# Editing a minibinder against a YCII-related protein

The target was a YCII-related domain-containing protein from the Terrabacteria group, possibly a single domain of it. Its binding site combined a helical surface, carrying both charged and aromatic side chains, with a strand and nearby loops.

Target sequence: MEYLYRLTLIKRLLKEENWTKADEKIVTDHFHHLKSWTEEGKVVMAGRTTNEDASQFGIVIFYATNAQEAEHMMNEDPAIKKGIMKGELFPFKIALQG

Starting binder, 71 residues: SVNTEGMSVAELKAYAAREVEAAVAELLGSPHGEKALEILRDFRKLISDPAVDRQQARRLRRRVMRELRAQ

Backbone model:
């Protein structure tokens, strides 16, 4: 079944001067984690908006067997697990794909 | 000053590398030379990761330049 989780930065990281080296490593780990899941066929696509204001967000569209597994998978994301982004999970339907 | 707004990710990474390297070169003849080389080595490792996008590259550039200017 298809799911989506939406990612938003925590308030501290809305200001560029507040980013630490550890924060940057977590984002890099998040990218490589999602890249791995994409290569395994678990993630359909991952992306983020390119606007630079506080309304910026990312999305991950992925497969899970049920909502409980989907929530577990979302919480394994390094950005969520280490607390630099908040995640919100939705059941989802891929209606069209190019 | 150089406007980076129109640069691709690759162009921004290359620009940041030239800027950081020039700043490090100015420090090599000073007591801060060893620290500057550490900063450059760390920068090169981080900026080369394909995970680094425009926003990360911009933040990395700003942080590294601030560290070098503080030397």
């Amino acid at each position: 079944m298809e799911y989506l989780y939406r990612l938003t930065l925590i308030k501290r990281l809305l200001k560029e001067e507040n980013w630490t080296k550890a924060d940057e490593k977590i984002v890099t780990d998040h990218f490589h984690h999602l890249k791995s899941w994409t290569e395994e066929g678990k993630v359909v696509m991952a992306g983020r908006t390119t606007n630079e204001d506080a309304s910026q967000f990312g999305i991950v569209i992925f497969y899970a067997t049920n909502a409980q597994e989907a929530e577990h998978m979302m919480n394994e994301d390094p950005a969520i697990k280490k607390g630099i982004m908040k995640g919100e999970l939705f059941p989802f339907k891929i209606a069209l794909q190019g | 000053s150089v406007n980076t707004e129109g640069m691709s990710v690759a162009e921004l990474k290359a620009y940041a590398a030239r800027e950081v390297e020039a700043a490090v070169a100015e420090l090599l003849g000073s007591p801060h030379g060893e620290k500057a080389l550490e900063i450059l080595r760390d920068f090169r490792k981080l900026i080369s990761d394909p995970a680094v996008d425009r926003q990360q590259a911009r933040r990395l550039r700003r942080r590294v330049m601030r560290e070098l200017r503080a030397q």

The structures and effects described here were all predicted by computer, and none was measured in an experiment. Each mutant was built on the template, meaning the best binder so far, and compared with it.

## R58K + R59L

In the binder's third helix, Arg58 formed salt bridges with the target's Glu16 and Glu52, while Arg59 bridged to Glu24 and lay against Glu16 and Trp19. The mutant was expected to bind far less tightly than the template. It had no reliable docked position. Lysine keeps a positive charge but leucine does not, making the Glu24 bridge a plausible casualty.

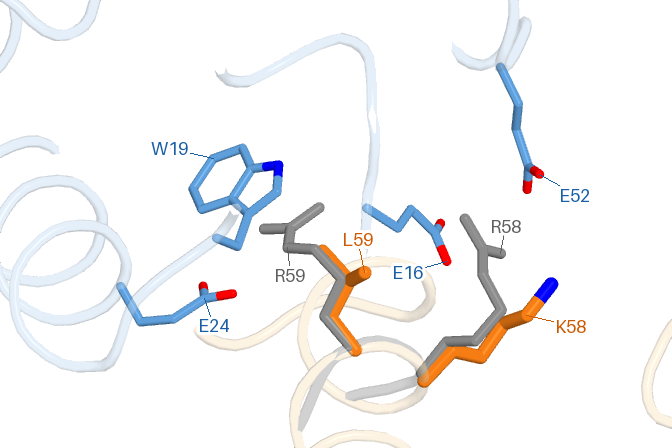
R58K + R59L laid onto the template's pose near Glu16, Trp19, Glu24 and Glu52, with old side chains gray, new ones orange and target residues blue. Throughout, dashed lines are the polar contacts of just the one model drawn; the description keeps to bonds found in a majority of the models.

## R41E + Q56S + R58L

Arg41, in the second helix, had no steady target contact. Gln56 hydrogen-bonded to the target's Glu24, and Arg58 held its two bridges. These edits left predicted binding about as it was, and the template stayed. Ser56 kept the hydrogen bond, while Glu41 and Leu58 made no lasting contact. The binder's Arg59 gained a bridge to Glu16, perhaps compensating for those lost.

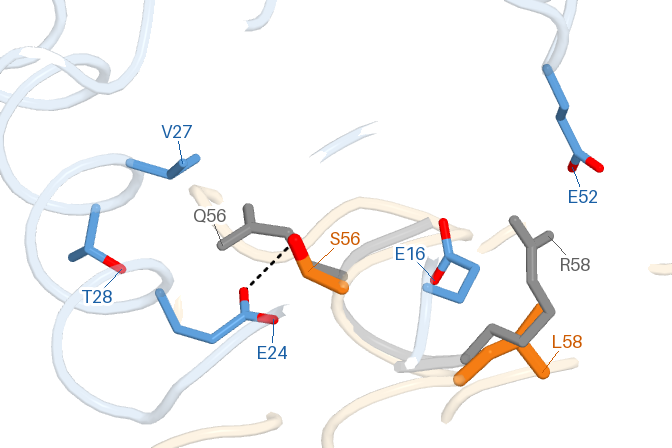
Q56S and R58L with the target's Glu16, Glu24 and Glu52.

## A51G

Ala51, in the loop between those helices, rested on the target's Thr28, Phe31 and His32. With A51G, the modelled binder held the target about as firmly, so the template stayed. Glycine only grazed Phe31, suggesting that alanine's methyl group contributed little overall.

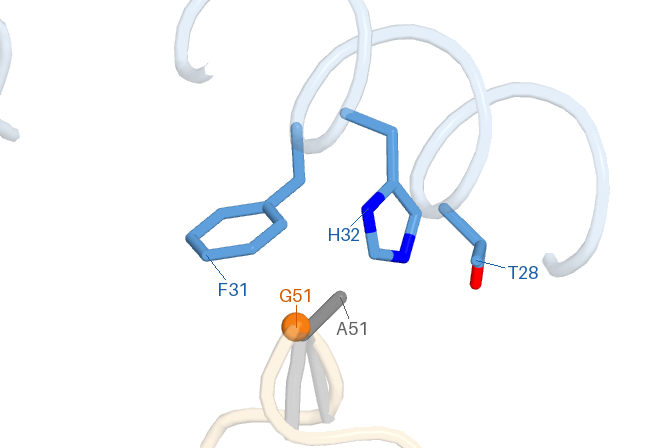
A51G with the target's Thr28, Phe31 and His32.

## R58V + L60I

Arg58 bridged to the target's Glu16 and Glu52, whereas nearby Leu60 had no steady contact. Following these edits, the complex showed greatly improved predicted binding, and the mutant became the template.

Val58 gave up the bridges, but Ile60 settled against Glu24. The binder's Leu46 also reached Glu24, Asp49 met Thr28, and Arg63 met Thr20. Closer packing may have outweighed the lost charge pairs, though neither edit was tried alone.

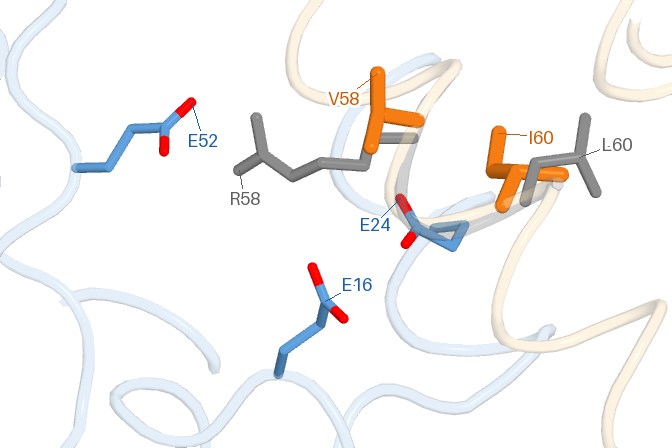
R58V + L60I with the target's Glu16, Glu24 and Glu52.

## D49Q + D53E

In the binder's loop, Asp49 touched the target's Thr28 and hydrogen-bonded to His32, while Asp53 paired with Arg48. The mutant was expected to bind much more weakly. No convincing arrangement of the complex emerged. Both replacements are longer and may have misplaced their polar tips, even though glutamate preserved the charge.

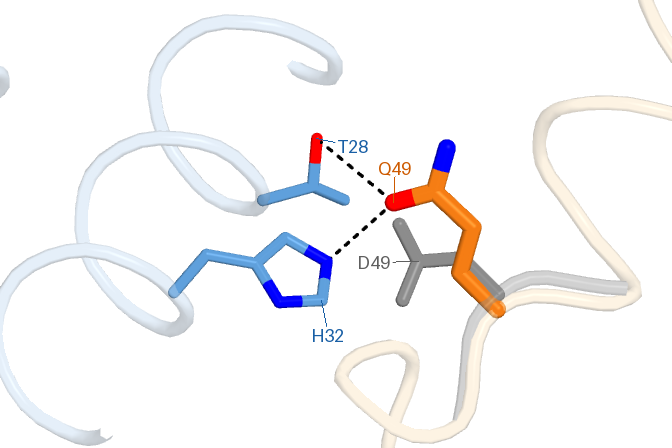
D49Q with the target's Thr28 and His32.

## A51V + D53N

Ala51 sat against the target's Thr28, Phe31 and His32, and Asp53 bridged to Arg48. These edits sharply weakened predicted binding. Val51 kept alanine's contacts, but neutral Asn53 only brushed Arg48, and the binder's Asp49 left Thr28. The missing salt bridge was a likely cause, although valine's bulk could have contributed.

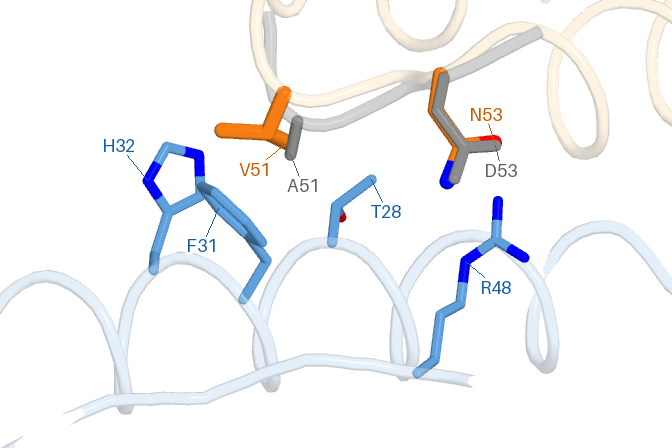
A51V + D53N with the target's Thr28, Phe31, His32 and Arg48.

## A17R + K45E + Q56A

Ala17 and Lys45, in the first and second helices, had no steady target contacts. Gln56 now hydrogen-bonded to the side chain and backbone of the target's Glu24 and touched Val27. With these edits, the modelled binder held the target more firmly, and it became the template.

Arg17 and Glu45 stayed off the interface, and Ala56 hardly reached Glu24. The binder's Gln55 gained a hydrogen bond to Thr50's backbone, while Ala51 lost touch with His32. These contacts did not clearly explain the gain.

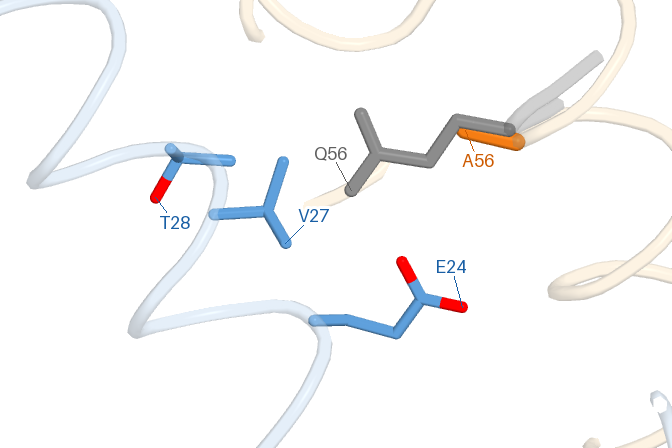
Q56A with the target's Glu24, Val27 and Thr28.

## Q55N + R59M + R63E

Along the third helix, Gln55 hydrogen-bonded to the target's Arg48 and Thr50, Arg59 bridged to Glu24, and Arg63 lay against Thr20 and Lys21. Following these edits, predicted binding was severely impaired. The binder's placement became uncertain. Shortening one side chain, neutralizing another and reversing a third charge could each have hurt.

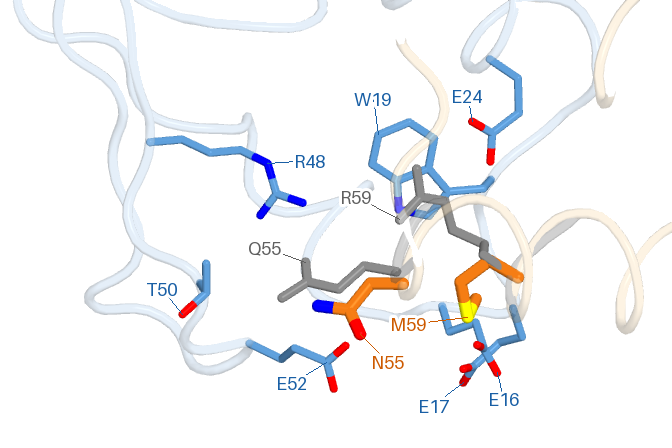
Q55N and R59M laid onto the template's pose near Trp19, Glu24, Arg48 and Thr50.

## A51G

In the current template, Ala51 touched the target's Thr28 and Phe31. The mutant was expected to bind more tightly, and it became the template. Gly51 only skimmed Val27 and Phe31, but the neighbouring Pro50 now rested on Phe31 and His32.

Glycine's small size or backbone freedom may have let proline reach those rings. The same edit had been neutral in the starting binder, so its value apparently depended on the intervening changes.

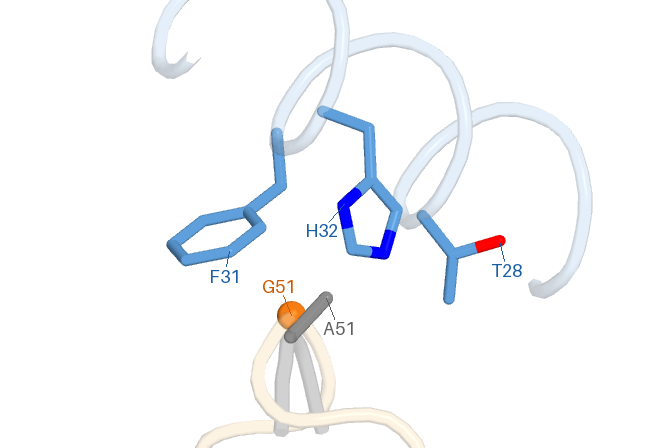
A51G with the target's Thr28, Phe31 and His32.

## D53Y + R63D

Asp53 paired with the target's Arg48, and Arg63 lay along Thr20 and Lys21. These edits greatly weakened predicted binding. No dependable binding geometry was found. Tyrosine cannot form the salt bridge, and aspartate lacks arginine's reach, so either could have been responsible.

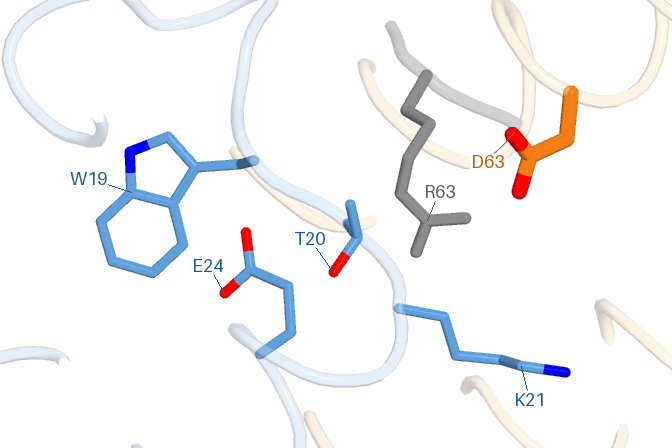
R63D laid onto the template's pose near Thr20, Lys21 and Glu24.

## D42V

Asp42, in the second helix, both touched the target's Lys21 and formed a salt bridge with it. With D42V, the modelled binder held the target far less firmly. Valine still touched the lysine but could not pair with its charge, which pointed to the bridge as the valuable part.

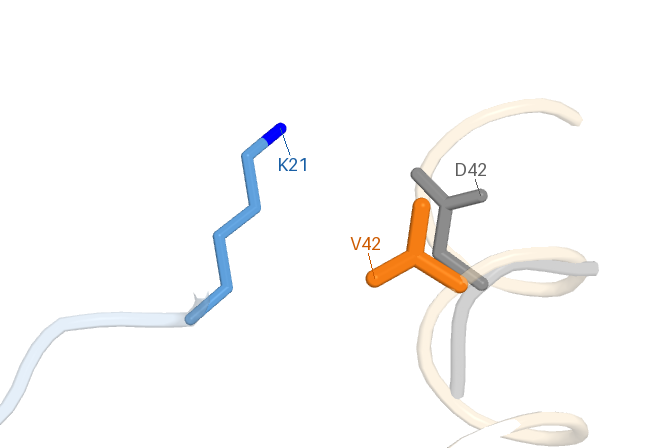
D42V with the target's Lys21.

## P50R + Q55I

Pro50 rested on the target's Phe31 and His32, while Gln55 hydrogen-bonded to Arg48 and Thr50 and touched Glu52. Following these edits, the complex showed much poorer predicted binding. Its structure could not be pinned down. Arginine may have disturbed the loop's shape, and isoleucine's side chain cannot make hydrogen bonds.

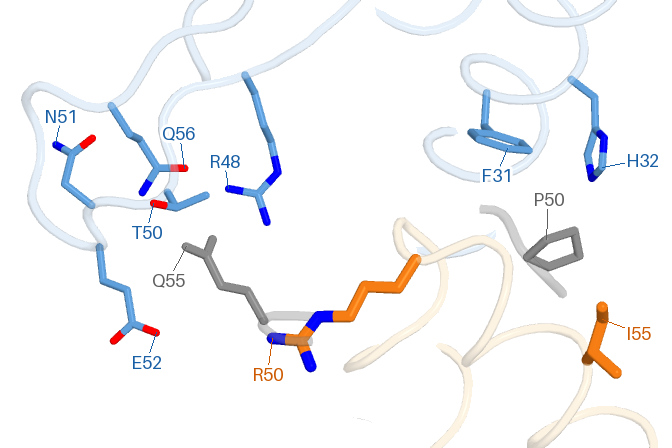
P50R + Q55I laid onto the template's pose near Phe31, His32, Arg48 and Thr50.

## D42Y + D49T + G51I

Asp42 bridged to the target's Lys21, Asp49 hydrogen-bonded to His32, and Gly51 skimmed Val27 and Phe31. The mutant was expected to bind far less tightly. It did not dock convincingly. Losing the Lys21 bridge might have been enough, as D42V suggested, and isoleucine may also have crowded the loop.

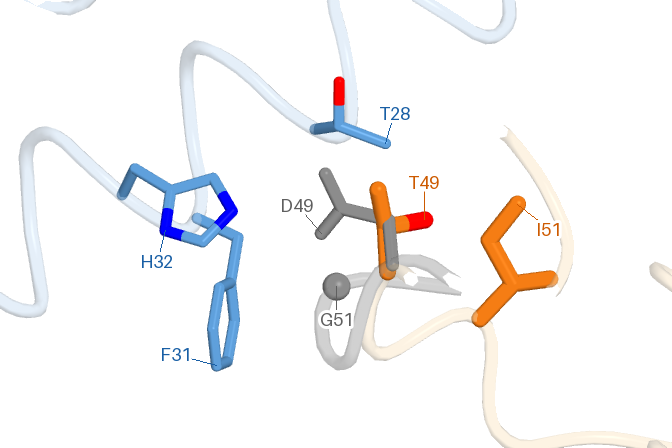
D49T and G51I laid onto the template's pose near Thr28, Phe31 and His32.

## L46R + V52I + R63F

Leu46 leaned on the target's Glu24, the loop's Val52 grazed Thr28, and Arg63 touched Thr20 and Lys21. These edits cut predicted binding sharply. The resulting placement was too uncertain to interpret. Arginine at 46 or a rigid ring at 63 may have fitted poorly.

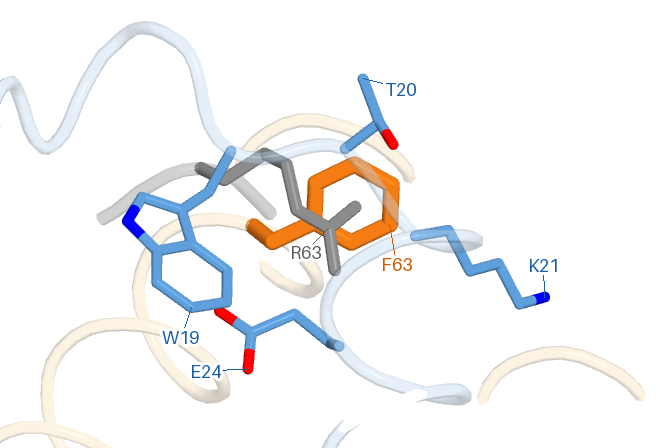
R63F with the target's Thr20, Lys21 and Glu24.

## P50Q + Q55D + V58Y

Pro50 sat on the target's Phe31 and His32, Gln55 bonded to Arg48 and Thr50, and Val58 just reached Glu16. With these edits, the modelled binder held the target much less firmly. No trustworthy complex emerged. Among other possibilities, aspartate may have been too short for glutamine's bonds or been repelled by the target's Glu52.

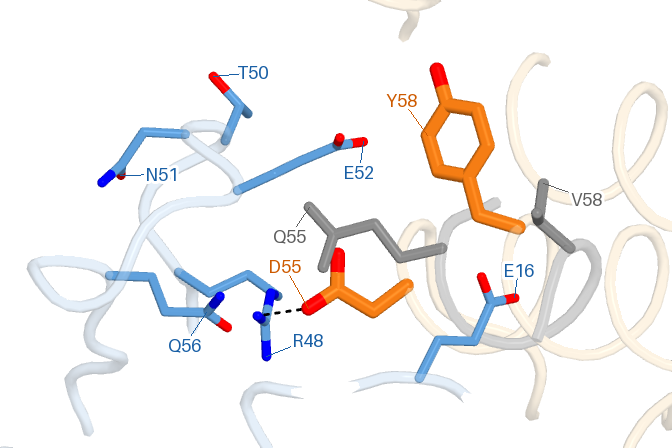
Q55D and V58Y with the target's Glu16, Arg48, Thr50 and Glu52.

## L46R + Q55R + V58R

Leu46 touched the target's Glu24, Gln55 bonded to Arg48 and Thr50, and Val58 brushed Glu16. Following these edits, predicted binding was badly impaired. The binder found no clear position. Despite the site's many glutamates, extra positive charge did not help, perhaps because Arg55 would have faced the target's own Arg48.

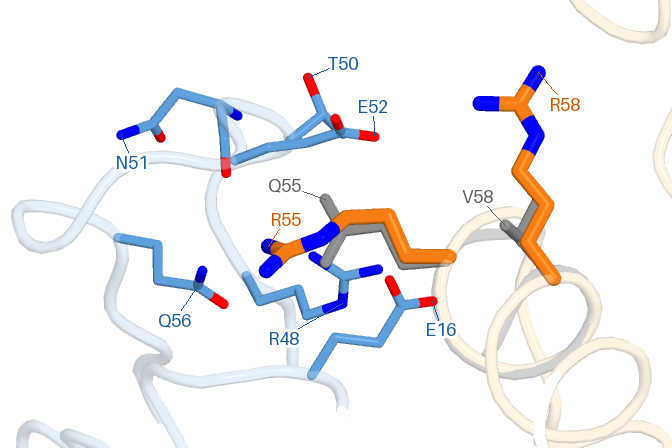
Q55R and V58R laid onto the template's pose near Glu16, Arg48 and Glu52.

## L46Q + D53Y + R59I

Leu46 and Arg59 both contacted the target's Glu24, the latter through a salt bridge, while Asp53 paired with Arg48. The mutant was expected to bind far more weakly. Its docking was unreliable, plausibly because neither tyrosine nor isoleucine could maintain a charge pair.

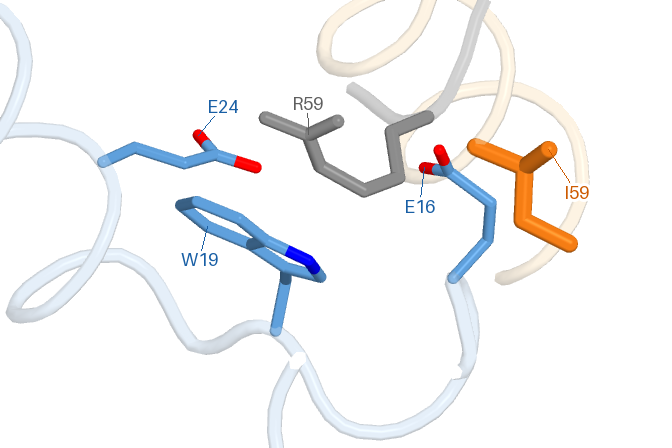
R59I with the target's Glu16, Trp19 and Glu24.

## R63E

Arg63 lay against the target's Thr20 and Lys21. This single edit greatly weakened predicted binding. The model could no longer place the binder with confidence, although glutamate might have seemed a natural partner for lysine. Arginine's long side chain may have supplied needed packing, or an acid may have been unwelcome near the target's Glu24.

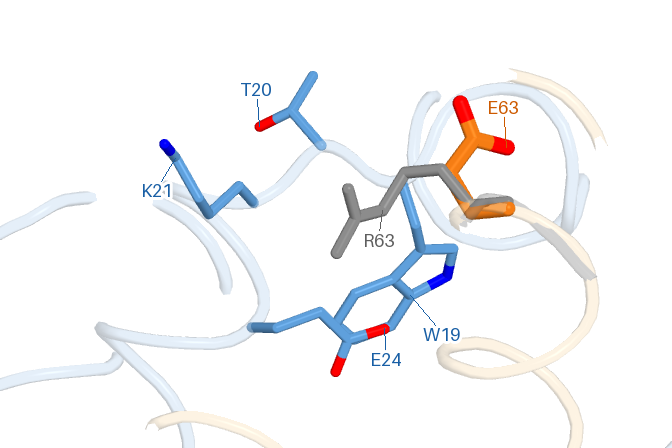
R63E laid onto the template's pose near Thr20, Lys21 and Glu24.

## The final design

The best binder carried A17R + K45E + A51G + Q56A + R58V + L60I. It had a confidently modelled interface and was predicted to bind far better than the starting design.

Final sequence: SVNTEGMSVAELKAYARREVEAAVAELLGSPHGEKALEILRDFRELISDPGVDRQAAVRIRRRVMRELRAQ

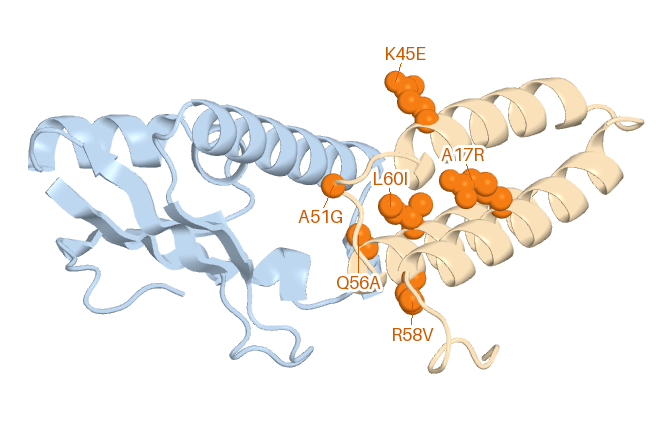
The final complex, with the target pale blue, the binder pale orange and side chains that differ from the start as orange spheres.

## What this target wants

The predictions favored an acid at binder position 42 to pair with the target's Lys21, and arginine at 63 against Thr20 and Lys21. Single edits supported both.

Evidence from combined edits favored keeping Asp53 opposite the target's Arg48, Arg59 beside Glu24 and Trp19, Asp49 at His32, and Gln55 bonding to Arg48 and Thr50. The binder's Arg62 bridged to Glu16 but was never varied.

Around these polar anchors, the models favored compact packing, with the binder's Leu46 and Ile60 against Glu24, and Pro50 on Phe31 and His32 with glycine next to it. Positions 56 and 58 could give up their polar contacts. The changes to avoid, by these predictions, were removing the anchoring charges, altering the reach of the polar anchors, and adding bulk to the binder's loop.